# Design review of an antibody Fv against an Enterococcus glyoxalase-like protein

Target sequence: MNSMVFVNFPVADVNRSVAFYEKLGFKKNEEFSTEEAGSMVWDDTFWVMLLSHDFYKKFIKYYLSN

Starting Fv: VH: QVQLVQSGAEVKKPGASVKVSCKASGYTSDSLFYHWVRQAPGQGLEWMGRIYPKSGKTKYAPRLQDRVTMTRDTSTSTVYMELSSLRSEDTAVYYCARDESEFPLFGYPGGYWGQGTTVTVSS VL: DVVMTQSPLSLPVTLGQPASISCKSSQSLVIGSGLSTLNWFQQRPGQSPRRLIYKASDRASGVPDRFSGSGSGTDFTLKISRVEAEDVGVYYCMQYRQSPYTFGQGTRLEIK

Here is the predicted structure of the unmutated complex.
């Protein structure tokens, strides 16, 4: 049985946080990243999504309304 | 309801440029990717590139990257595709398409499509 | 570039009978442990494309349940359980695993 986990973190500066996570060993998936959302891959099952504060607010509203 | 309305048909001579617009209505967001896809007469679909309206950042198909420019006007929810140095093989219907959602991995290209714009290149 | 190969390219079908369209990619379309980056589109005569299936198997909103998608990795199938007259058109698979995004050649479905 195989599941993916996506952890979403609001960050003050998406590019700076991407660089920090790269130093920790994450790799950015360029295809599924934007200036507002960095998709950081640890492995096949664990991703961290680095979201600008404004974008994160949209994400939270979406979950609360659903 | 989400609707993408494109500018009208164009007839151009070889060597000219064409700029096609695509205006979104209904739900819009500067964080939704737009794509341009073309279809030559009797042929299949060819992806040309995409734009992220918030930043204006683009990604183009390598075959076209030297001739295509995509831009946007976020105040009017409009994206543009300009193709320069036109050739007869650029005769096609040009479509804009938009992602369904802003969320990474869940946007899914081609959730909504414009009506298409016919561009004819002939001498 | 990821090459998408559809078969058959021409598919005559009797009304009410099932139809099946194959799409094969030159590279795996899976990201992570199970996200298949494969769409199916329908283009009726004279119309814009319409998305039928995303993530290889999920039906888009408003798409009848006689349409189903399956497959993973490099081999994908679109099935229509009972073909109706309105299903006439060209069907395209498209990968969005990586740029440039690429379509299959199209499968022309027609009623015989």
């Amino acid at each position: 049985m195989n599941s993916m986990v996506f952890v979403n973190f609001p960050v003050a500066d998406v590019n700076r946080s991407v660089a920090f996570y790269e130093k920790l060993g994450f790799k950015k998936n360029e295809e599924f990243s934007t200036e507002e959302a960095g998709s950081m891959v640890w492995d096949d099952t664990f991703w961290v999504m680095l979201l600008s504060h404004d974008f994160y607010k949209k994400f939270i509203k979406y979950y609360l309304s659903n | 309801q989400v609707q993408l309305v494109q500018s009208g048909a164009e007839v151009k001579k070889p060597g000219a440029s064409v700029k096609v617009s695509c205006k979104a209505s209904g739900y819009t967001s500067d964080s939704l990717f737009y794509h341009w896809v073309r279809q030559a007469p009797g042929q299949g679909l060819e992806w040309m590139g995409r734009i992220y309206p918030k930043s204006g950042k683009t990604k183009y198909a390598p075959r076209l990257q030297d001739r295509v420019t995509m831009t946007r006007d976020t105040s009017t929810s409009t994206v543009y595709m300009e193709l320069s140095s036109l050739r007869s093989e650029d005769t096609a219907v040009y479509y804009c398409a938009r992602d369904e959602s802003e969320f990474p991995l869940f946007g899914y290209p081609g959730g909504y499509w414009g009506q298409g714009t016919t561009v004819t290149v002939s001498s | 570039d990821v090459v998408m190969t559809q078969s058959p390219l021409s598919l005559p079908v009797t009304l009410g009978q099932p139809a099946s369209i194959s799409c094969k990619s030159s590279q795996s379309l899976v990201i992570g442990s199970g996200l298949s980056t494969l769409n199916w589109f329908q283009q009726r005569p004279g119309q814009s494309p319409r998305r039928l299936i995303y993530k290889a198997s999920d039906r888009a909103s408003g798409v009848p349940d006689r349409f189903s998608g399956s497959g993973s990795g490099t081999d994908f199938t679109l099935k229509i359980s009972r073909v109706e007259a309105e299903d006439v058109g060209v069907y395209y698979c498209m990968q969005y695993r990586q740029s440039p995004y690429t379509f299959g050649q199209g499968t022309r479905l027609e009623i015989k």

The target is a Glyoxalase/Bleomycin resistance-like N-terminal domain-containing protein from Enterococcus, possibly a single domain of it. All structures and binding outcomes here are computed predictions, not measurements. Antibody residues carry H: for the heavy chain or L: for the light chain, and target residues have no prefix. Numbering runs sequentially along each chain and follows no antibody scheme.

The site has three parts. An acidic loop from Glu31 to Glu36 meets H:Arg50, H:Tyr52, H:Lys54, H:Lys59 and CDR-L3. A hydrophobic patch of Met4, Phe6, Phe32, Trp47 and Met49 faces CDR-H3 and CDR-L1. A helix presents Phe55, Phe59 and Tyr62 to H:Phe103. Each mutant is compared with the parent sequence, meaning the best design at that point.

1. Mutant H:P109R. Predicted outcome: no real change in affinity. The CDR-H3 proline has no stable contact, whereas arginine hydrogen bonds to the Glu31 backbone. Meanwhile H:Pro104 trades Phe55 for Phe32, and L:Ile31 reaches Trp47. The new bond may only repay the cost of ordering a flexible side chain. The parent sequence stays.

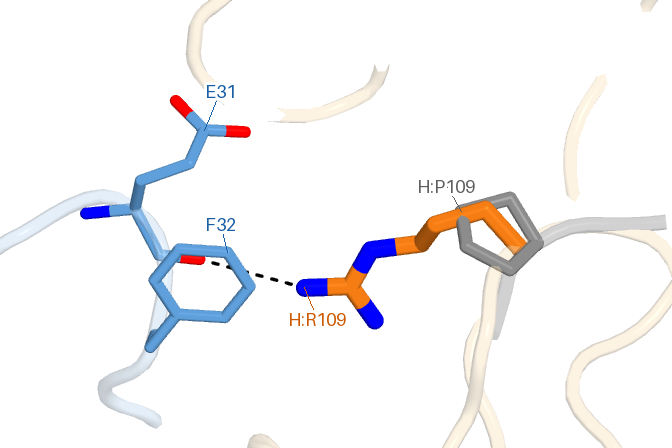
H:P109R near Glu31 and Phe32, with the old side chain gray, the new one orange and target residues blue. Here and below, any dashes link polar atoms that lie close in one sampled model; the description keeps to bonds found in a majority of the models.

2. With H:Y52R and H:L105P, predicted binding goes down sharply. In CDR-H2, arginine keeps the Thr34 contact but replaces tyrosine's packing against Glu35 and Glu36 with salt bridges. In CDR-H3, leucine rests against Phe6, Phe32 and Trp47, while proline only grazes the patch. Lost hydrophobic burial is a plausible cause, though the two effects are not separated here. Neither mutation is kept.

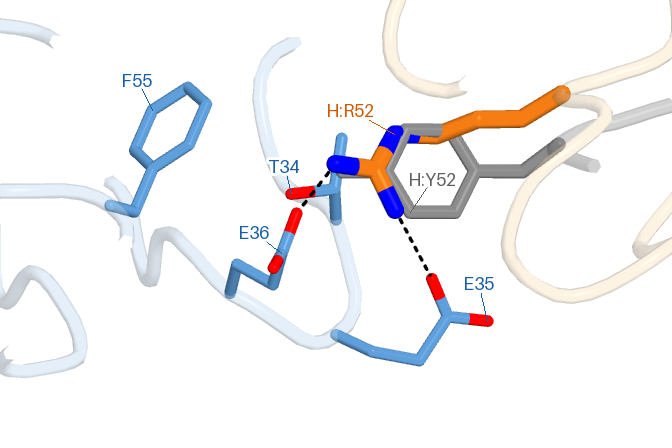
H:Y52R with Thr34, Glu35, Glu36 and Phe55.

3. My read on H:F103P is a large predicted loss in affinity. The phenylalanine lies against Phe55, Phe59 and Tyr62, whereas proline merely brushes Thr34 and Phe55. This aromatic face of the helix appears to need a large nonpolar partner, and proline may also distort CDR-H3. The phenylalanine stays.

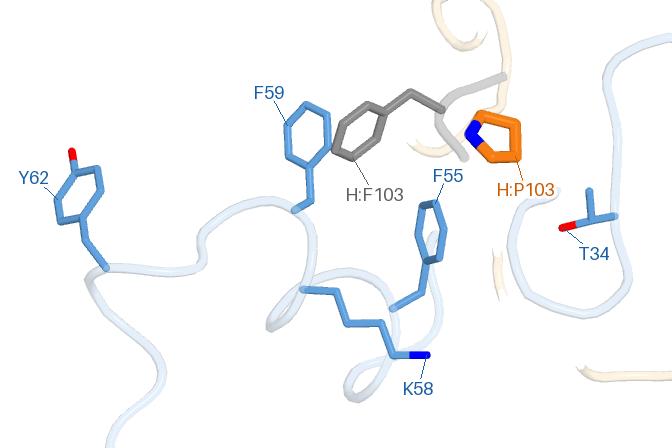
H:F103P with Thr34, Phe55, Lys58, Phe59 and Tyr62.

4. Mutant H:L105I. Predicted outcome: loss of affinity. Isoleucine retains leucine's contacts with Phe6, Phe32 and Trp47 and adds Met49, and neighboring antibody residues gain packing too. The contacts therefore do not explain the loss, although branching close to the backbone might strain the loop. Leucine is retained.

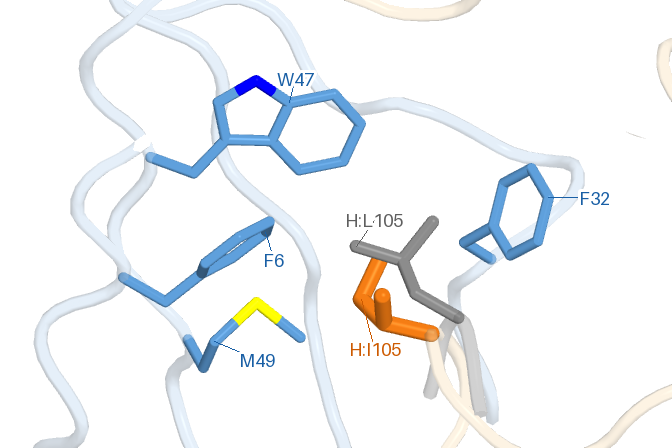
H:L105I among Phe6, Phe32, Trp47 and Met49.

5. What happens with L:Y101K is that predicted binding goes up. The CDR-L3 tyrosine leans on Glu31 and hydrogen bonds to it, and lysine forms a salt bridge instead. A positive charge seems to suit this carboxylate better than a neutral ring does. H:Pro104 also moves its contact from Phe55 to Phe32. This mutant becomes the parent sequence.

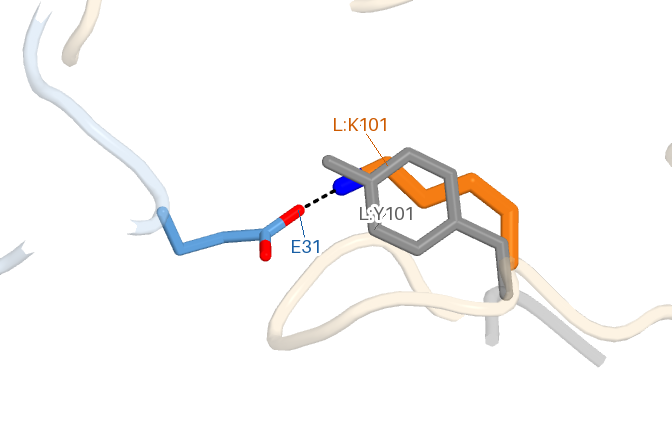
L:Y101K beside Glu31.

6. My read on L:G32Y with L:L35M is a predicted gain in affinity. In CDR-L1, glycine hardly reaches the target, while tyrosine covers Met4, Phe6 and Trp47. L:Ile31 also gains Trp47. Methionine gives up leucine's contact with Met4 and finds no lasting replacement, so the ring is the likelier contributor, though this pair alone cannot establish that. Both mutations enter the parent sequence.

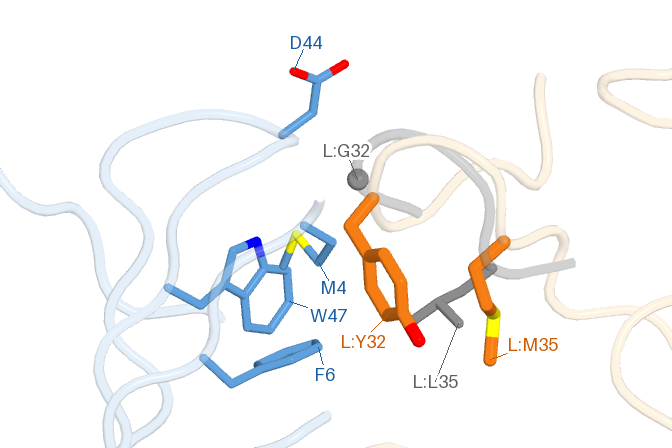
L:G32Y and L:L35M with Met4, Phe6, Asp44 and Trp47.

7. Mutant L:Y32W with L:Y96L. Predicted outcome: a large loss of affinity. Tryptophan meets Met4, Phe6 and Trp47 just as tyrosine does. In CDR-L3, L:Tyr96 sits against Phe32, which leucine scarcely reaches. Losing that aromatic pairing may be costly, but a poor fit of the bulkier tryptophan cannot be excluded. Both are dropped.

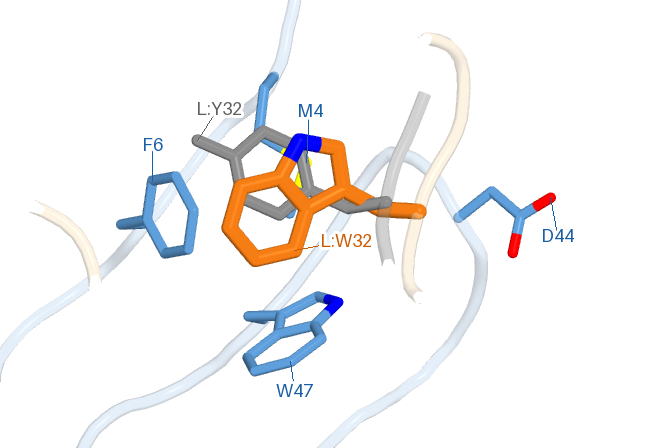
L:Y32W with Met4, Phe6, Asp44 and Trp47.

8. With H:Y27V and L:Y96F, modelled binding goes down. The CDR-H1 position has no persistent target contact before or after, phenylalanine preserves the packing with Phe32, and H:Glu102 gains a salt bridge to Lys58. These contacts leave the loss unexplained. Either H:Tyr27 or the hydroxyl of L:Tyr96 could support the antibody's own loops. The parent sequence is unchanged.

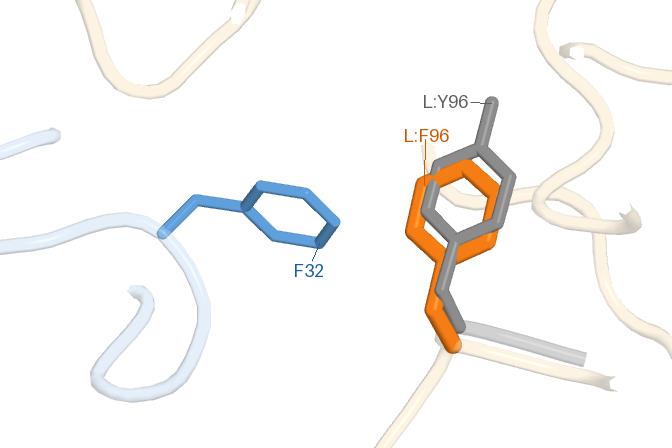
L:Y96F beside Phe32.

9. I read L:Y32G as a predicted loss in affinity. Returning to glycine leaves only glancing contacts where the ring covers Met4, Phe6 and Trp47. Because L:Met35 remains, this mutant isolates the tyrosine and supports its role in the gain of mutant 6, probably through burial of the hydrophobic patch. Tyrosine stays.

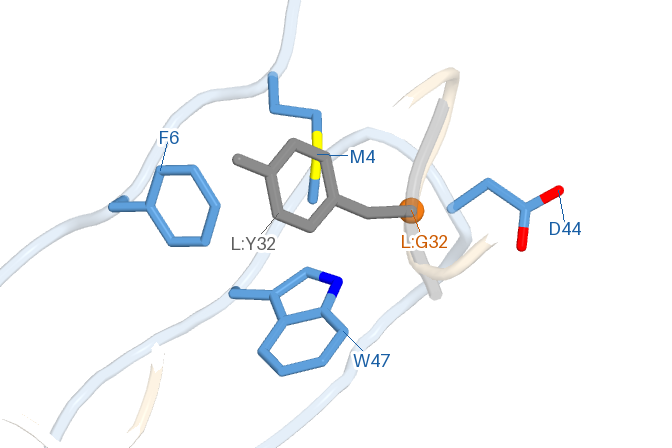
L:Y32G with Met4, Phe6, Asp44 and Trp47.

10. Mutant L:S33N. Predicted outcome: about the same affinity. Asparagine exchanges serine's packing against Asp44 for Met4 and Thr45, while the backbone-to-backbone hydrogen bond with Asp44 survives. That bond involves no side chain, which may explain the tolerance at this CDR-L1 position. The mutation is not carried forward.

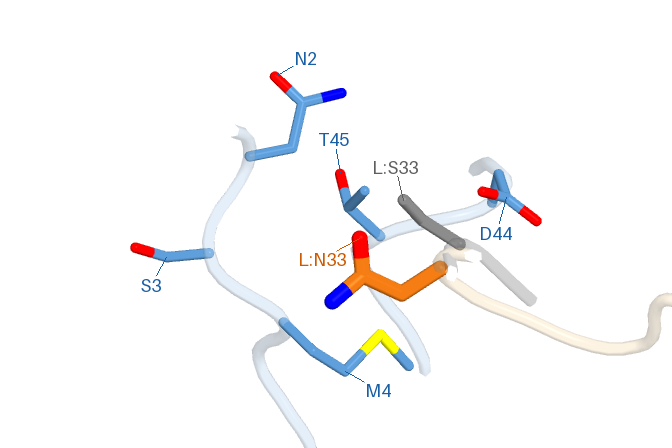
L:S33N with Asn2, Ser3, Met4, Asp44 and Thr45.

11. What happens with H:R50K and H:P104G is that predicted binding falls steeply. In the parent sequence, H:Arg50 holds Glu31 through a salt bridge and a hydrogen bond to its backbone, and H:Pro104 fits against Ala37 and Met49. The mutant cannot be placed reliably on the target, so its contacts are unknown. Lysine's shorter reach or a looser CDR-H3 could be responsible. Neither is kept.

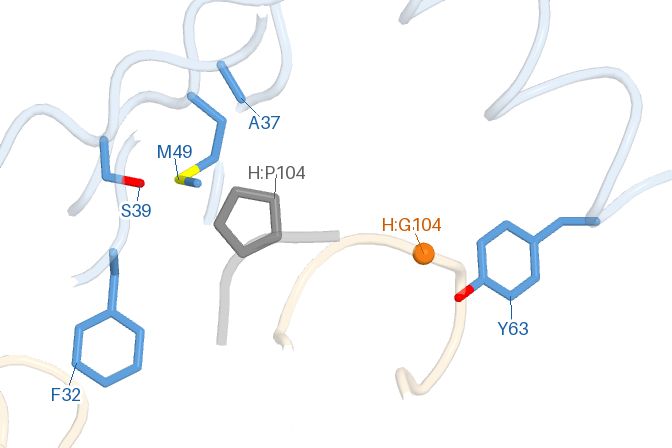
H:P104G, overlaid on the parent sequence's pose, with Phe32, Ala37, Ser39, Met49 and Tyr63.

12. My read on H:Y52R with L:Y32G is a large predicted loss in affinity. Glycine again uncovers the hydrophobic patch. Arginine keeps Thr34 and forms salt bridges with Glu35 and Glu36, but the hydrogen bonds from H:Tyr52 and H:Ser31 to Glu36 disappear. The loss exceeds that of L:Y32G alone, suggesting that arginine does harm despite its complementary charge. Both are dropped.

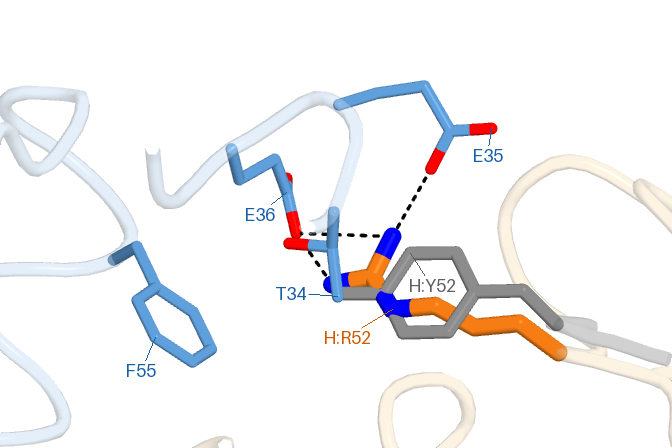
H:Y52R near Thr34, Glu35, Glu36 and Phe55.

13. Mutant H:L105Y with L:S99H. Predicted outcome: a large loss of affinity. Tyrosine keeps Phe6 and Phe32 but swaps Trp47 for Met49, and H:Pro104 loses Ala37. In CDR-L3, histidine retains the backbone hydrogen bond to Glu31 but lacks the one from serine's side chain. Crowding in the patch, the missing bond or both may account for the result. The parent sequence stands.

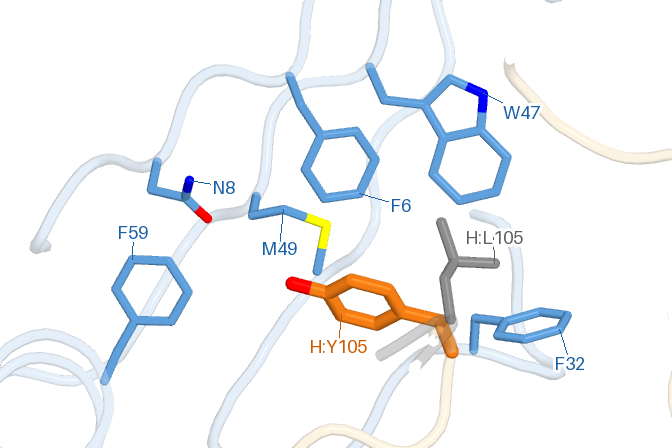
H:L105Y with Phe6, Asn8, Phe32, Trp47, Met49 and Phe59.

14. With L:R97L, predicted binding stays put. Arginine only skims Asn29, Glu31 and Phe32, and leucine is similarly marginal at Glu31 and Phe32. A positive charge in CDR-L3 apparently adds little when it lies near the acidic loop without pairing with it. The mutation is not adopted.

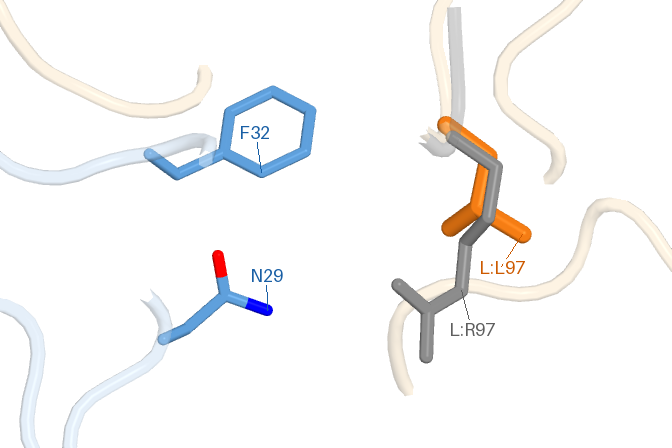
L:R97L near Asn29 and Phe32.

15. I read H:R50H with L:Q98H as a predicted loss in affinity. H:His50 makes neither of arginine's bonds to Glu31, and L:Ser99 loses its hydrogen bonds to that residue too. L:His98, like the glutamine it replaces, has little contact with Glu31. Disruption of this polar network is the likely cause, although neither mutation is tested alone. Neither is kept.

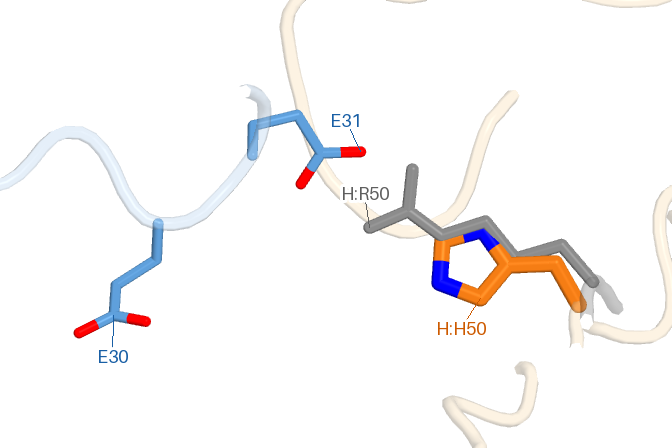
H:R50H near Glu30 and Glu31.

The best design overall is mutant 6, which carries L:G32Y, L:L35M and L:Y101K. It is predicted to bind better than the starting Fv, with moderate confidence in the modelled interface.

Final Fv: VH: QVQLVQSGAEVKKPGASVKVSCKASGYTSDSLFYHWVRQAPGQGLEWMGRIYPKSGKTKYAPRLQDRVTMTRDTSTSTVYMELSSLRSEDTAVYYCARDESEFPLFGYPGGYWGQGTTVTVSS VL: DVVMTQSPLSLPVTLGQPASISCKSSQSLVIYSGMSTLNWFQQRPGQSPRRLIYKASDRASGVPDRFSGSGSGTDFTLKISRVEAEDVGVYYCMQYRQSPKTFGQGTRLEIK

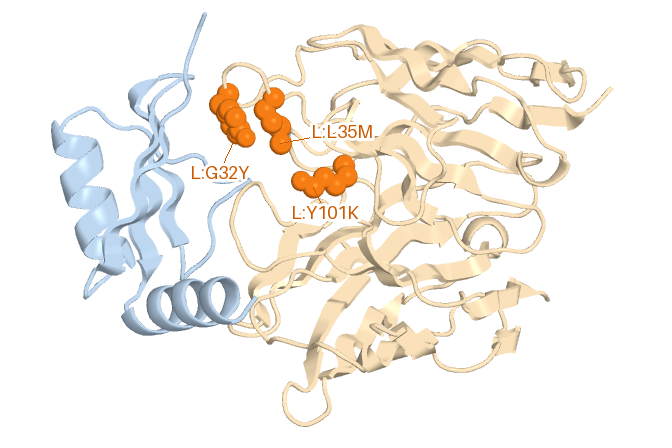
The final complex, with the target pale blue, the antibody pale orange and side chains that differ from the start as orange spheres.

Against this target, the predictions favor closely fitted nonpolar side chains on the patch and helix: L:Tyr32 over Met4, Phe6 and Trp47, H:Leu105 against Phe6, Phe32 and Trp47, and aromatic H:Phe103 against Phe55 and Phe59. At Glu31 they favor directly paired positive charge, most clearly L:Lys101, alongside H:Arg50, the untested H:Lys59 and hydrogen bonds from L:Ser99. H:Tyr52, H:Pro104 and L:Tyr96 also look worth keeping, although the evidence for them, as for H:Arg50 and L:Ser99, comes from double mutants.

The predictions argue against proline in place of H:Phe103, reshaping H:Leu105, removing the L:Tyr32 ring, or trading H:Tyr52 for arginine. H:Pro109, L:Ser33 and L:Arg97 each tolerate the one substitution tried. Extra contacts or salt bridges alone do not reliably improve predicted affinity.